The target is a Clp R domain-containing protein from Coprobacillaceae.

Target sequence, possibly a single domain: MLTAFDEKAQKAIVIAESIAFDLGHSSVGSEHLLLSLLKIKDCPFSKILKTYHVDDEMIYEDVVRLFGEKDIQPFYMEYSEVVKKILEDAMSMSEAKKESKVSLNTLSIAMLLQKEV

Starting nanobody, numbered sequentially along the chain: DVQLQASGGGSVQAGGSLRLSCVASQNVSGHYHVGWYRQVPGSQRERVALIYMPHGQGAGSVEGRFTISRDNAKNSIYLQMNNLKPEDSAVYYCRATIWSQYWGQGTQVTVSS

Co-folded model of the target and the binder:
């Protein structure tokens, strides 16, 4: 699965997994993916959020407040159903655009199109 | 590939202090998280300190006795451990994330009563 994504998109996914691990969460959720996209300086997603005056420290604090954190790290992690959907949608969009691999831009758009709230 | 070399462990009496160091083989100024974990055989790894922001000060942990810091010019991450207790005895690992998840080899800390 990860090999279908380009290098920058793979970085976003790895960072999301690392954020979840460091918070002691056993599931990689859309909240972790959001934080990872904000950390990638050339990501179009982070530029959009800065237009609305959102930074990753604010979101990080909200994620900790809403989902908690633990000092004991999980043995195993899995993607949430929302993240699986985002990754699948990104792959479908990439194929429709005839990209050779899922780009960071395509992954970011797939996340933005995810219905929330 | 990034290699993390942990050092500074050893034996110390209760109430003492140690400073652990972790040197990266490559520039770590772009690392998104750096942290220290500890493990006793048969247990899960426990997070003892984490720097989430690239240029922020890390959050202290373990009853406020441990402080993480980093020196990006030296590609180094530090853990200052004060008022050590026997239950702090463990192997301590440094961790960094950029393209992949990297762990140091571990450094043993032994605290005698």
């Amino acid at each position: 699965m990860l090999t279908a994504f380009d290098e920058k998109a793979q970085k976003a996914i790895v960072i999301a997994e690392s954020i979840a691990f460091d918070l002691g969460h056993s599931s990689v959720g859309s909240e972790h993916l959001l934080l990872s996209l904000l950390k990638i300086k050339d990501c179009p997603f982070s530029k959009i959020l800065k237009t609305y005056h959102v930074d990753d420290e604010m979101i990080y604090e909200d994620v900790v407040r809403l989902f908690g954190e633990k000092d004991i790290q999980p043995f195993y992690m899995e993607y949430s159903e929302v993240v699986k959907k985002i990754l699948e949608d990104a792959m479908s969009m990439s194929e429709a655009k005839k990209e050779s691999k899922v780009s960071l831009n395509t992954l970011s758009i797939a996340m933005l199109l995810q219905k929330e709230v | 590939d990034v290699q993390l070399q942990a050092s500074g462990g050893g034996s110390v009496q209760a109430g003492g202090s140690l400073r652990l160091s972790c040197v990266a083989s490559q520039n770590v100024s772009g690392h998104y998280h750096v942290g220290w974990y500890r493990q006793v055989p048969g247990s899960q790894r426990e997070r003892v300190a984490l720097i989430y922001m690239p240029h922020g000060q890390g959050a202290g942990s373990v009853e406020g006795r441990f402080t993480i810091s980093r020196d990006n010019a030296k590609n180094s991450i530090y853990l200052q451990m004060n008022n050590l207790k026997p239950e702090d005895s463990a192997v301590y690992y440094c961790r960094a994330t950029i393209w992949s998840q990297y762990w140091g080899q571990g450094t043993q800390v032994t605290v005698s009563s």

Every structure and outcome here is a computed prediction, and no binding has been measured.

## Mutant 1: R95H

In the binder's CDR3, R95 hydrogen-bonds to target S18, lies against F21 and forms a salt bridge with D22. What happens with histidine in its place?

Prediction: The mutant ranks lower than the start, which remains the working design. It cannot be placed reliably on the target. Histidine is shorter and mostly uncharged, so it probably cannot reproduce arginine's pairing with D22.

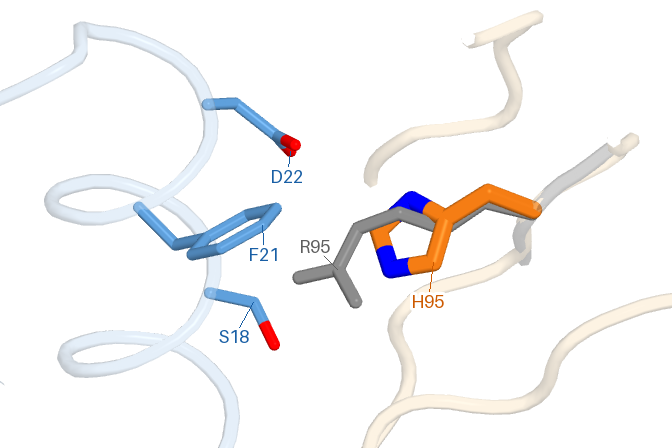
R95H laid onto the earlier pose, with the old side chain gray, the new one orange and target S18, F21 and D22 blue. Here and below, any dashes link polar atoms that lie close in one sampled model; only those that persist from model to model count as bonds in the text.

## Mutant 2: Q101V

Q101, also in CDR3, only grazes target V14, E17 and S18. How does valine compare?

Prediction: The effect is positive, and Q101V enters the working design. Valine lightly touches V14 and S18, while binder H33 loses its contact with target I19. A compact nonpolar group may suit the neighborhood of V14, though such faint contacts explain little.

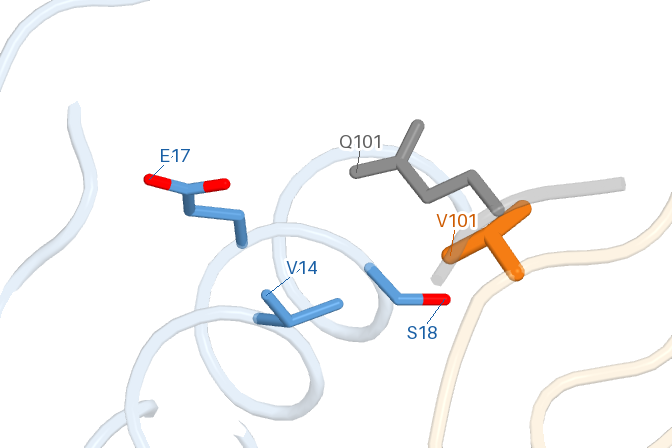
Q101V beside target V14, E17 and S18.

## Mutant 3: R95V

Binder R95 reaches target S18, F21 and D22 with a long, charged side chain. What does a short, branched valine do there?

Prediction: R95V is a far poorer predicted binder and is dropped. No dependable pose emerges. Like histidine, valine lacks arginine's reach and full positive charge, and its side chain cannot hydrogen-bond at all, which may make matters worse.

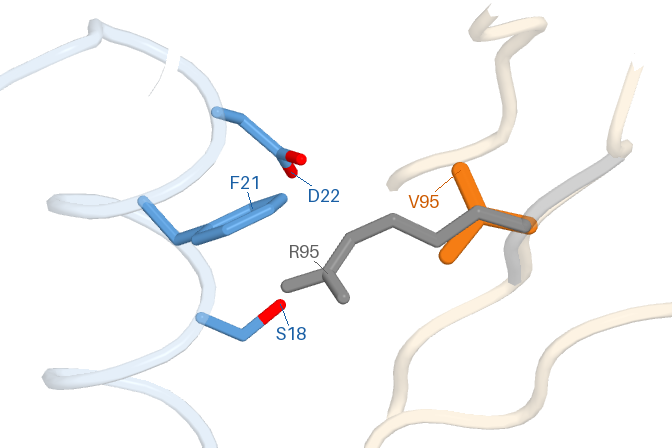
R95V laid onto the earlier pose, near target S18, F21 and D22.

## Mutant 4: M53A

M53 in CDR2 rests against D56 and E57 on a target helix. What follows from trimming it to alanine?

Prediction: The mutation is predicted to be harmful, so methionine stays. Alanine still meets E57 but no longer reaches D56, and the reduced coverage of this helix may contribute.

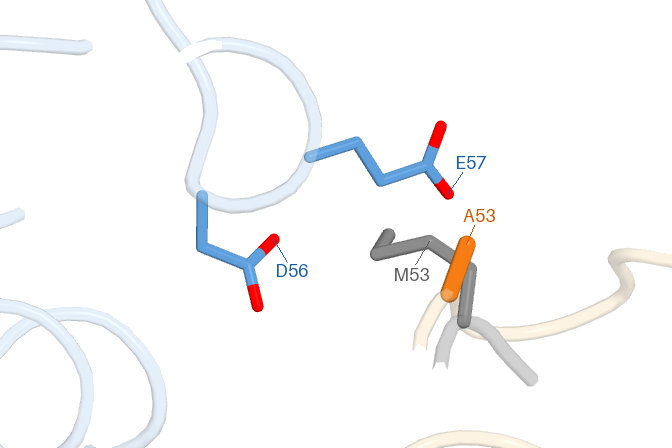
M53A with target D56 and E57.

## Mutant 5: L50I

L50 in CDR2 sits against target D22. How does its isomer, isoleucine, fare?

Prediction: L50I ranks far lower and is set aside. Its position on the target becomes uncertain. Isoleucine branches closer to the backbone, and that shape may fit badly where several binder side chains crowd around D22.

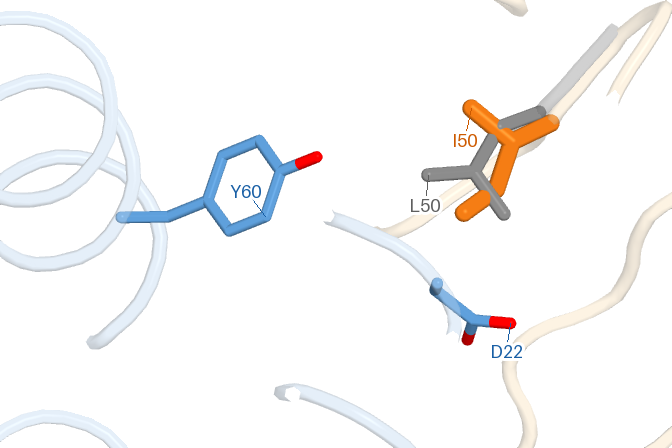
L50I with target D22 and Y60.

## Mutant 6: I98T

I98 in CDR3 makes only glancing contact with target I15. What is the effect of a smaller, more polar threonine?

Prediction: The change is predicted to destabilize the complex greatly, and I98 is retained. The mutant has no reliable placement. The faint original contact does not explain this, although isoleucine might help shape the loop.

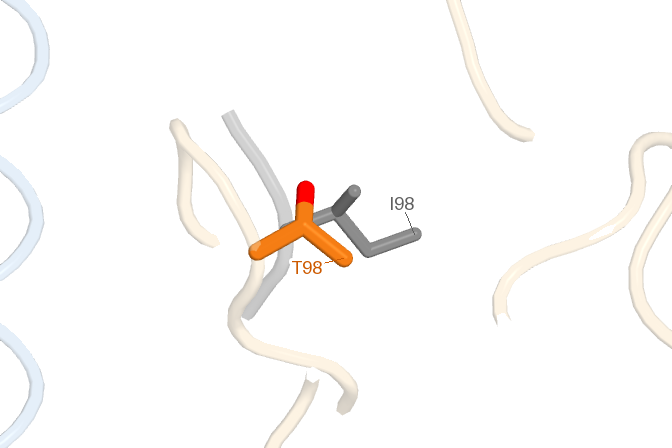
I98T laid onto the earlier pose, with no target residue close enough to draw.

## Mutant 7: Y52F

The side chain of Y52 in CDR2 lies among target I19, K39 and Y60, and its backbone hydrogen-bonds to K39. What happens when phenylalanine removes just the hydroxyl?

Prediction: The effect is strongly negative, and tyrosine stays. The binding arrangement is no longer well defined. The hydroxyl may suit this partly polar site, but the contacts do not establish why, since the hydrogen bond to K39 comes from the backbone.

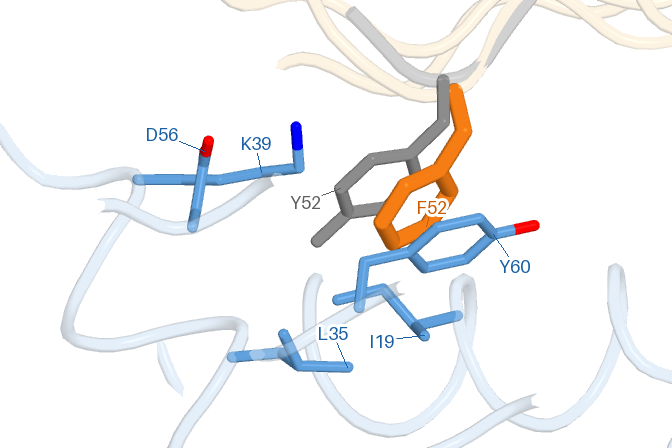
Y52F laid onto the earlier pose, among target I19, L35, K39, D56 and Y60.

## Mutant 8: H31F

H31 in CDR1 leans on K41 in a target loop. What does a nonpolar phenylalanine ring change?

Prediction: H31F is predicted to be harmless but brings no clear gain, so it is not adopted. F31 has no consistent target contact, suggesting that the contact with K41 contributes little.

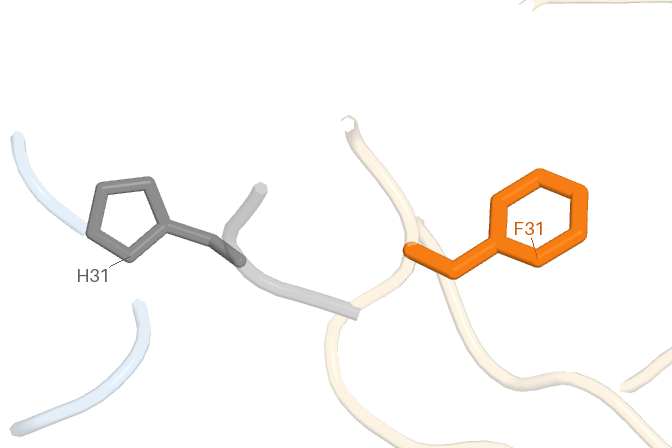
H31F with the old binder laid onto the new pose and no target residue close enough to draw.

## Mutant 9: Y52F and T97M

Binder Y52 meets target I19, K39 and Y60, while T97 in CDR3 nestles against S18 and hydrogen-bonds to it. How do phenylalanine at 52 and methionine at 97 behave together?

Prediction: The pair ranks far lower, and neither is kept. No trustworthy pose is found. Methionine gives up threonine's hydroxyl, but Y52F is already very damaging alone, so the share due to T97M is unknown.

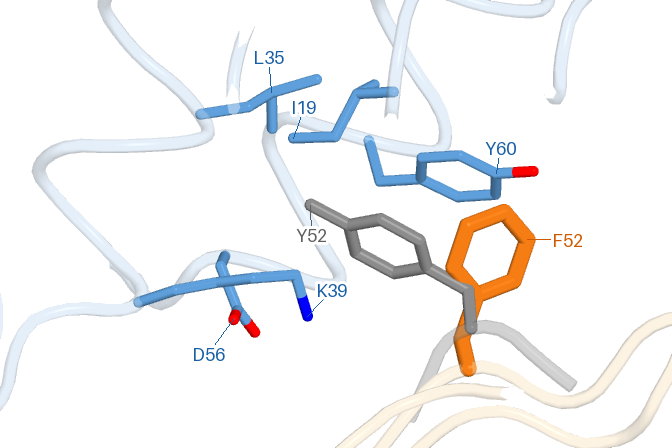
Y52F from the double mutant, laid onto the earlier pose near target I19, K39 and Y60.

## Mutant 10: W99E

W99 in CDR3 lies against target K11. What comes of exchanging its large ring for glutamate?

Prediction: The mutation is predicted to be helpful and joins Q101V in the working design. E99 still contacts K11. A negative charge plausibly complements the lysine, although no salt bridge appears.

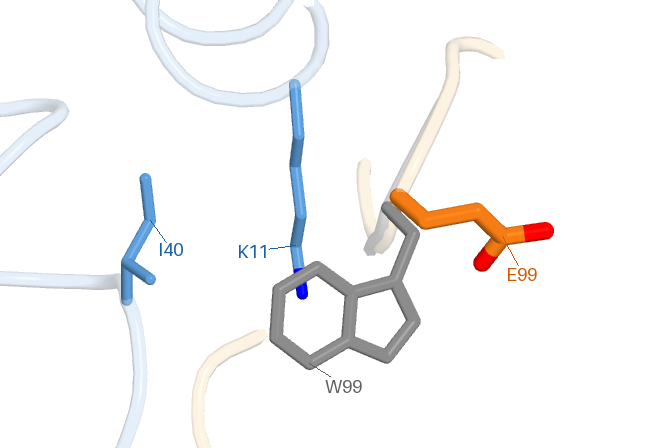
W99E with target K11 and I40.

## Mutant 11: Y52V and S100D

Binder Y52 spans target I19, K39 and Y60, whereas S100 in CDR3 just brushes V14. What if they become valine and aspartate, respectively?

Prediction: This is a poorer predicted binder, and the working design is unchanged. V52 retains only Y60, D100 still brushes V14, and binder H33 loses a hydrogen bond to target S18. Lost packing at 52 is a plausible cause, but the two effects are not separated.

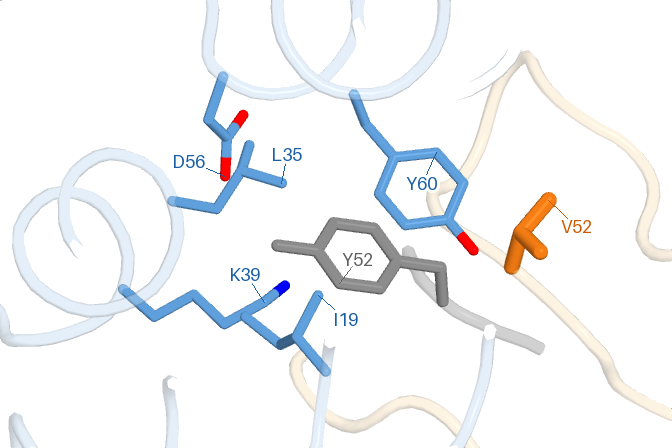
Y52V from the double mutant, with target I19, K39 and Y60.

## Mutant 12: Y52S

Serine offers a hydroxyl without a ring. How does it serve in place of binder Y52, which touches target I19, K39 and Y60?

Prediction: The effect is negative, so Y52 remains. S52 touches and hydrogen-bonds to Y60 but loses I19 and K39. Binder Y32 and H33 now meet Y60, and H33 gains target L23 while losing its bond to S18. Binder E46 parts from the similarly charged target D71. This rearrangement apparently fails to make up for the missing ring.

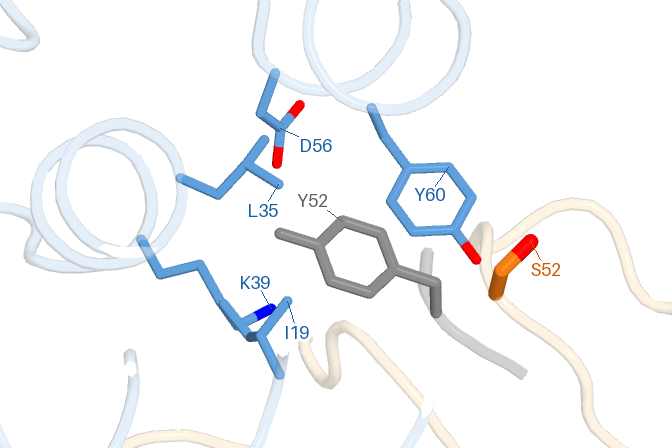
Y52S with target I19, L35, K39, D56 and Y60.

## Mutant 13: H31F and E99F

In the working design, binder H31 skims target K39, and E99 rests on K11. What happens when both become phenylalanine?

Prediction: Together they are predicted to be very harmful and are discarded. F31 finds no lasting contact, F99 still meets K11, and binder Y52 gains target D56. H31F alone was neutral in an earlier design, which casts suspicion on the lost charge at 99 without isolating it.

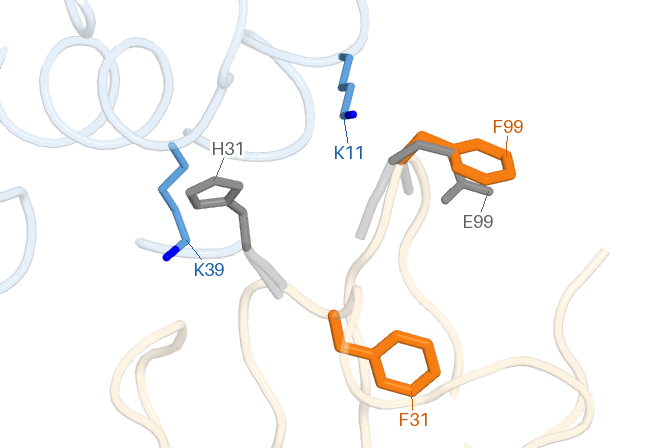
E99F and H31F with target K11 and K39.

## Mutant 14: T97R

Binder T97 fits against target I15 and S18 and hydrogen-bonds to the latter. How does arginine fare here?

Prediction: T97R ranks far below the working design and is not kept. Its docking is uncertain. Threonine sits close to the target helix, so there is probably too little room for such a long side chain.

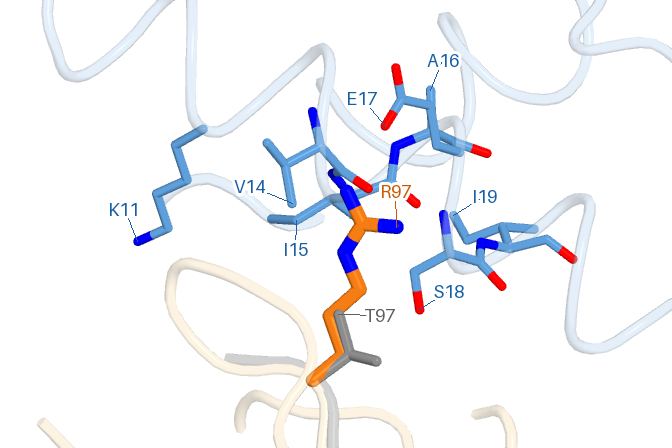
T97R laid onto the earlier pose, near target residues including V14, I15, S18 and I19.

## Mutant 15: H33I and M53R

H33 in CDR1 hydrogen-bonds to target S18 and D22, and binder M53 covers D56 and E57. What do isoleucine at 33 and arginine at 53 do together?

Prediction: They are predicted to stabilize the complex, and both are carried forward. I33 trades the hydrogen bonds for packing against I19 and K39, R53 forms a salt bridge with E57, and binder Y52 gains D56. Either the nonpolar packing or the charge pairing could be responsible.

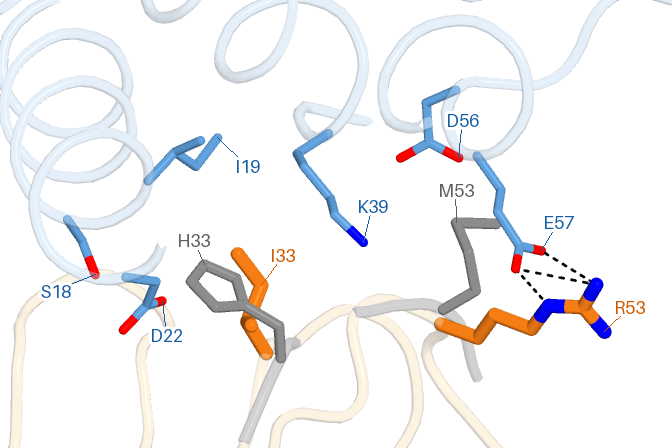
H33I and M53R with target S18, I19, D22, K39, D56 and E57.

## Mutant 16: R53N

Binder R53 now lies against target E57 and pairs with its charge. What is the effect of a shorter, neutral asparagine?

Prediction: The mutant ranks higher and becomes the working design. N53 only grazes K39, D56 and E57, and binder Y52 loses D56. The salt bridge thus seems dispensable. The contacts do not explain the gain, though a small polar residue may be easier to accommodate.

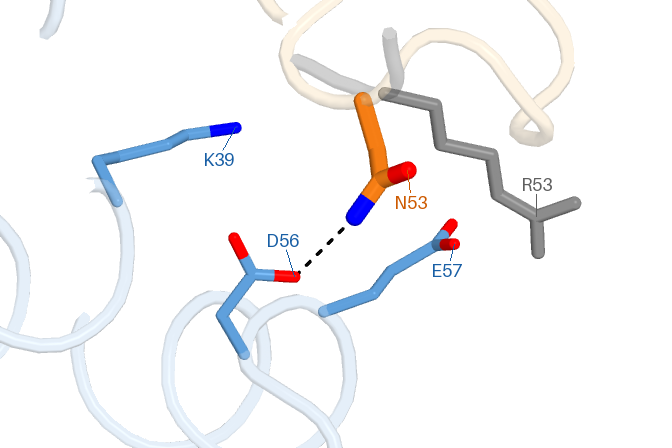
R53N with target K39, D56 and E57.

## Mutant 17: Y32W

Y32 in CDR1 has no persistent target contact in the working design. What does the larger tryptophan do?

Prediction: The ranking is essentially unchanged, and Y32 stays. W32 finds no regular partner either, which probably explains why the extra bulk matters so little.

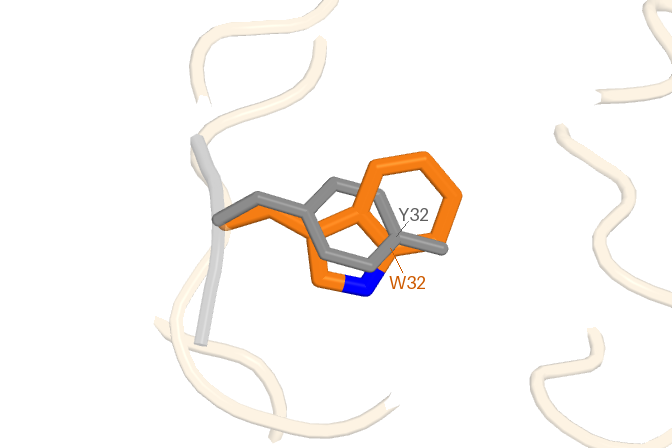
Y32W, with no target residue close enough to draw.

## Mutant 18: Y52V

Binder Y52 still contacts target I19, K39 and Y60, with a backbone hydrogen bond to K39. How does valine fare as the only mutation?

Prediction: Y52V is a much poorer predicted binder and is rejected. V52 touches only Y60, and binder E99 loses target K11. Valine seems too short to span the site, and the distant loss suggests that the binder shifts.

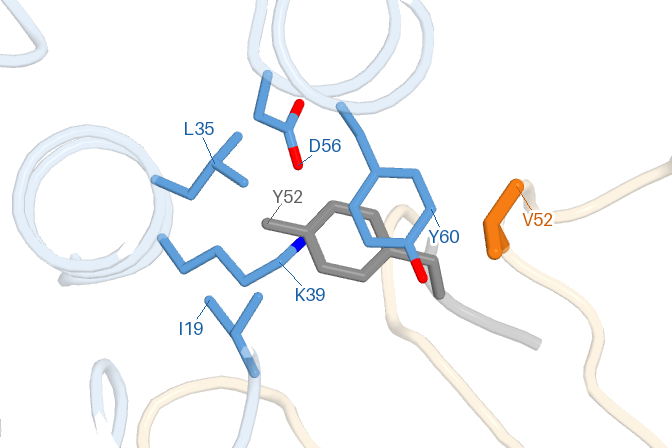
Y52V with target I19, L35, K39, D56 and Y60.

## What the target wants

The best design carries H33I, M53N, W99E and Q101V. It ranks far above the start, and its interface is predicted with confidence.

Final sequence: DVQLQASGGGSVQAGGSLRLSCVASQNVSGHYIVGWYRQVPGSQRERVALIYNPHGQGAGSVEGRFTISRDNAKNSIYLQMNNLKPEDSAVYYCRATIESVYWGQGTQVTVSS

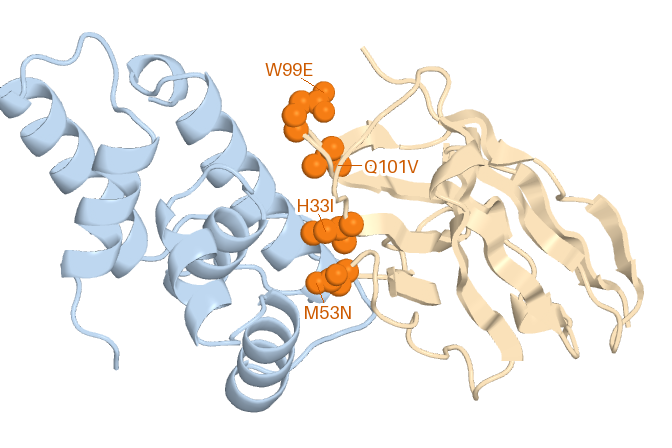
The final complex, with the target pale blue, the binder pale orange and side chains that differ from the start as orange spheres.

The predictions favor a binder built around the target helix bearing S18, I19, F21 and D22. Binder position 95 needs arginine's reach and charge, 97 suits a small threonine that bonds to S18, and 50 prefers leucine to isoleucine. At 52, tyrosine spans target I19, K39 and Y60 and outperforms phenylalanine, valine and serine. Binder I98 also matters despite its slight contact.

The framework carries much of the remaining interface, although no mutation tests it. Binder Y37 and W103 meet target F21, while Q44 through R47 run along the target loop from E69 to F75, with R47 forming salt bridges to E69 and D71.

Around this core, the predictions favor glutamate at 99 near target K11, a compact valine at 101, and isoleucine at 33 in combination with asparagine at 53. Ring swaps at 31 and 32 offer little. They argue against alanine at 53, bulk at 97 and shortening 52 or 95, and against assuming that a chemically similar replacement in the core is safe.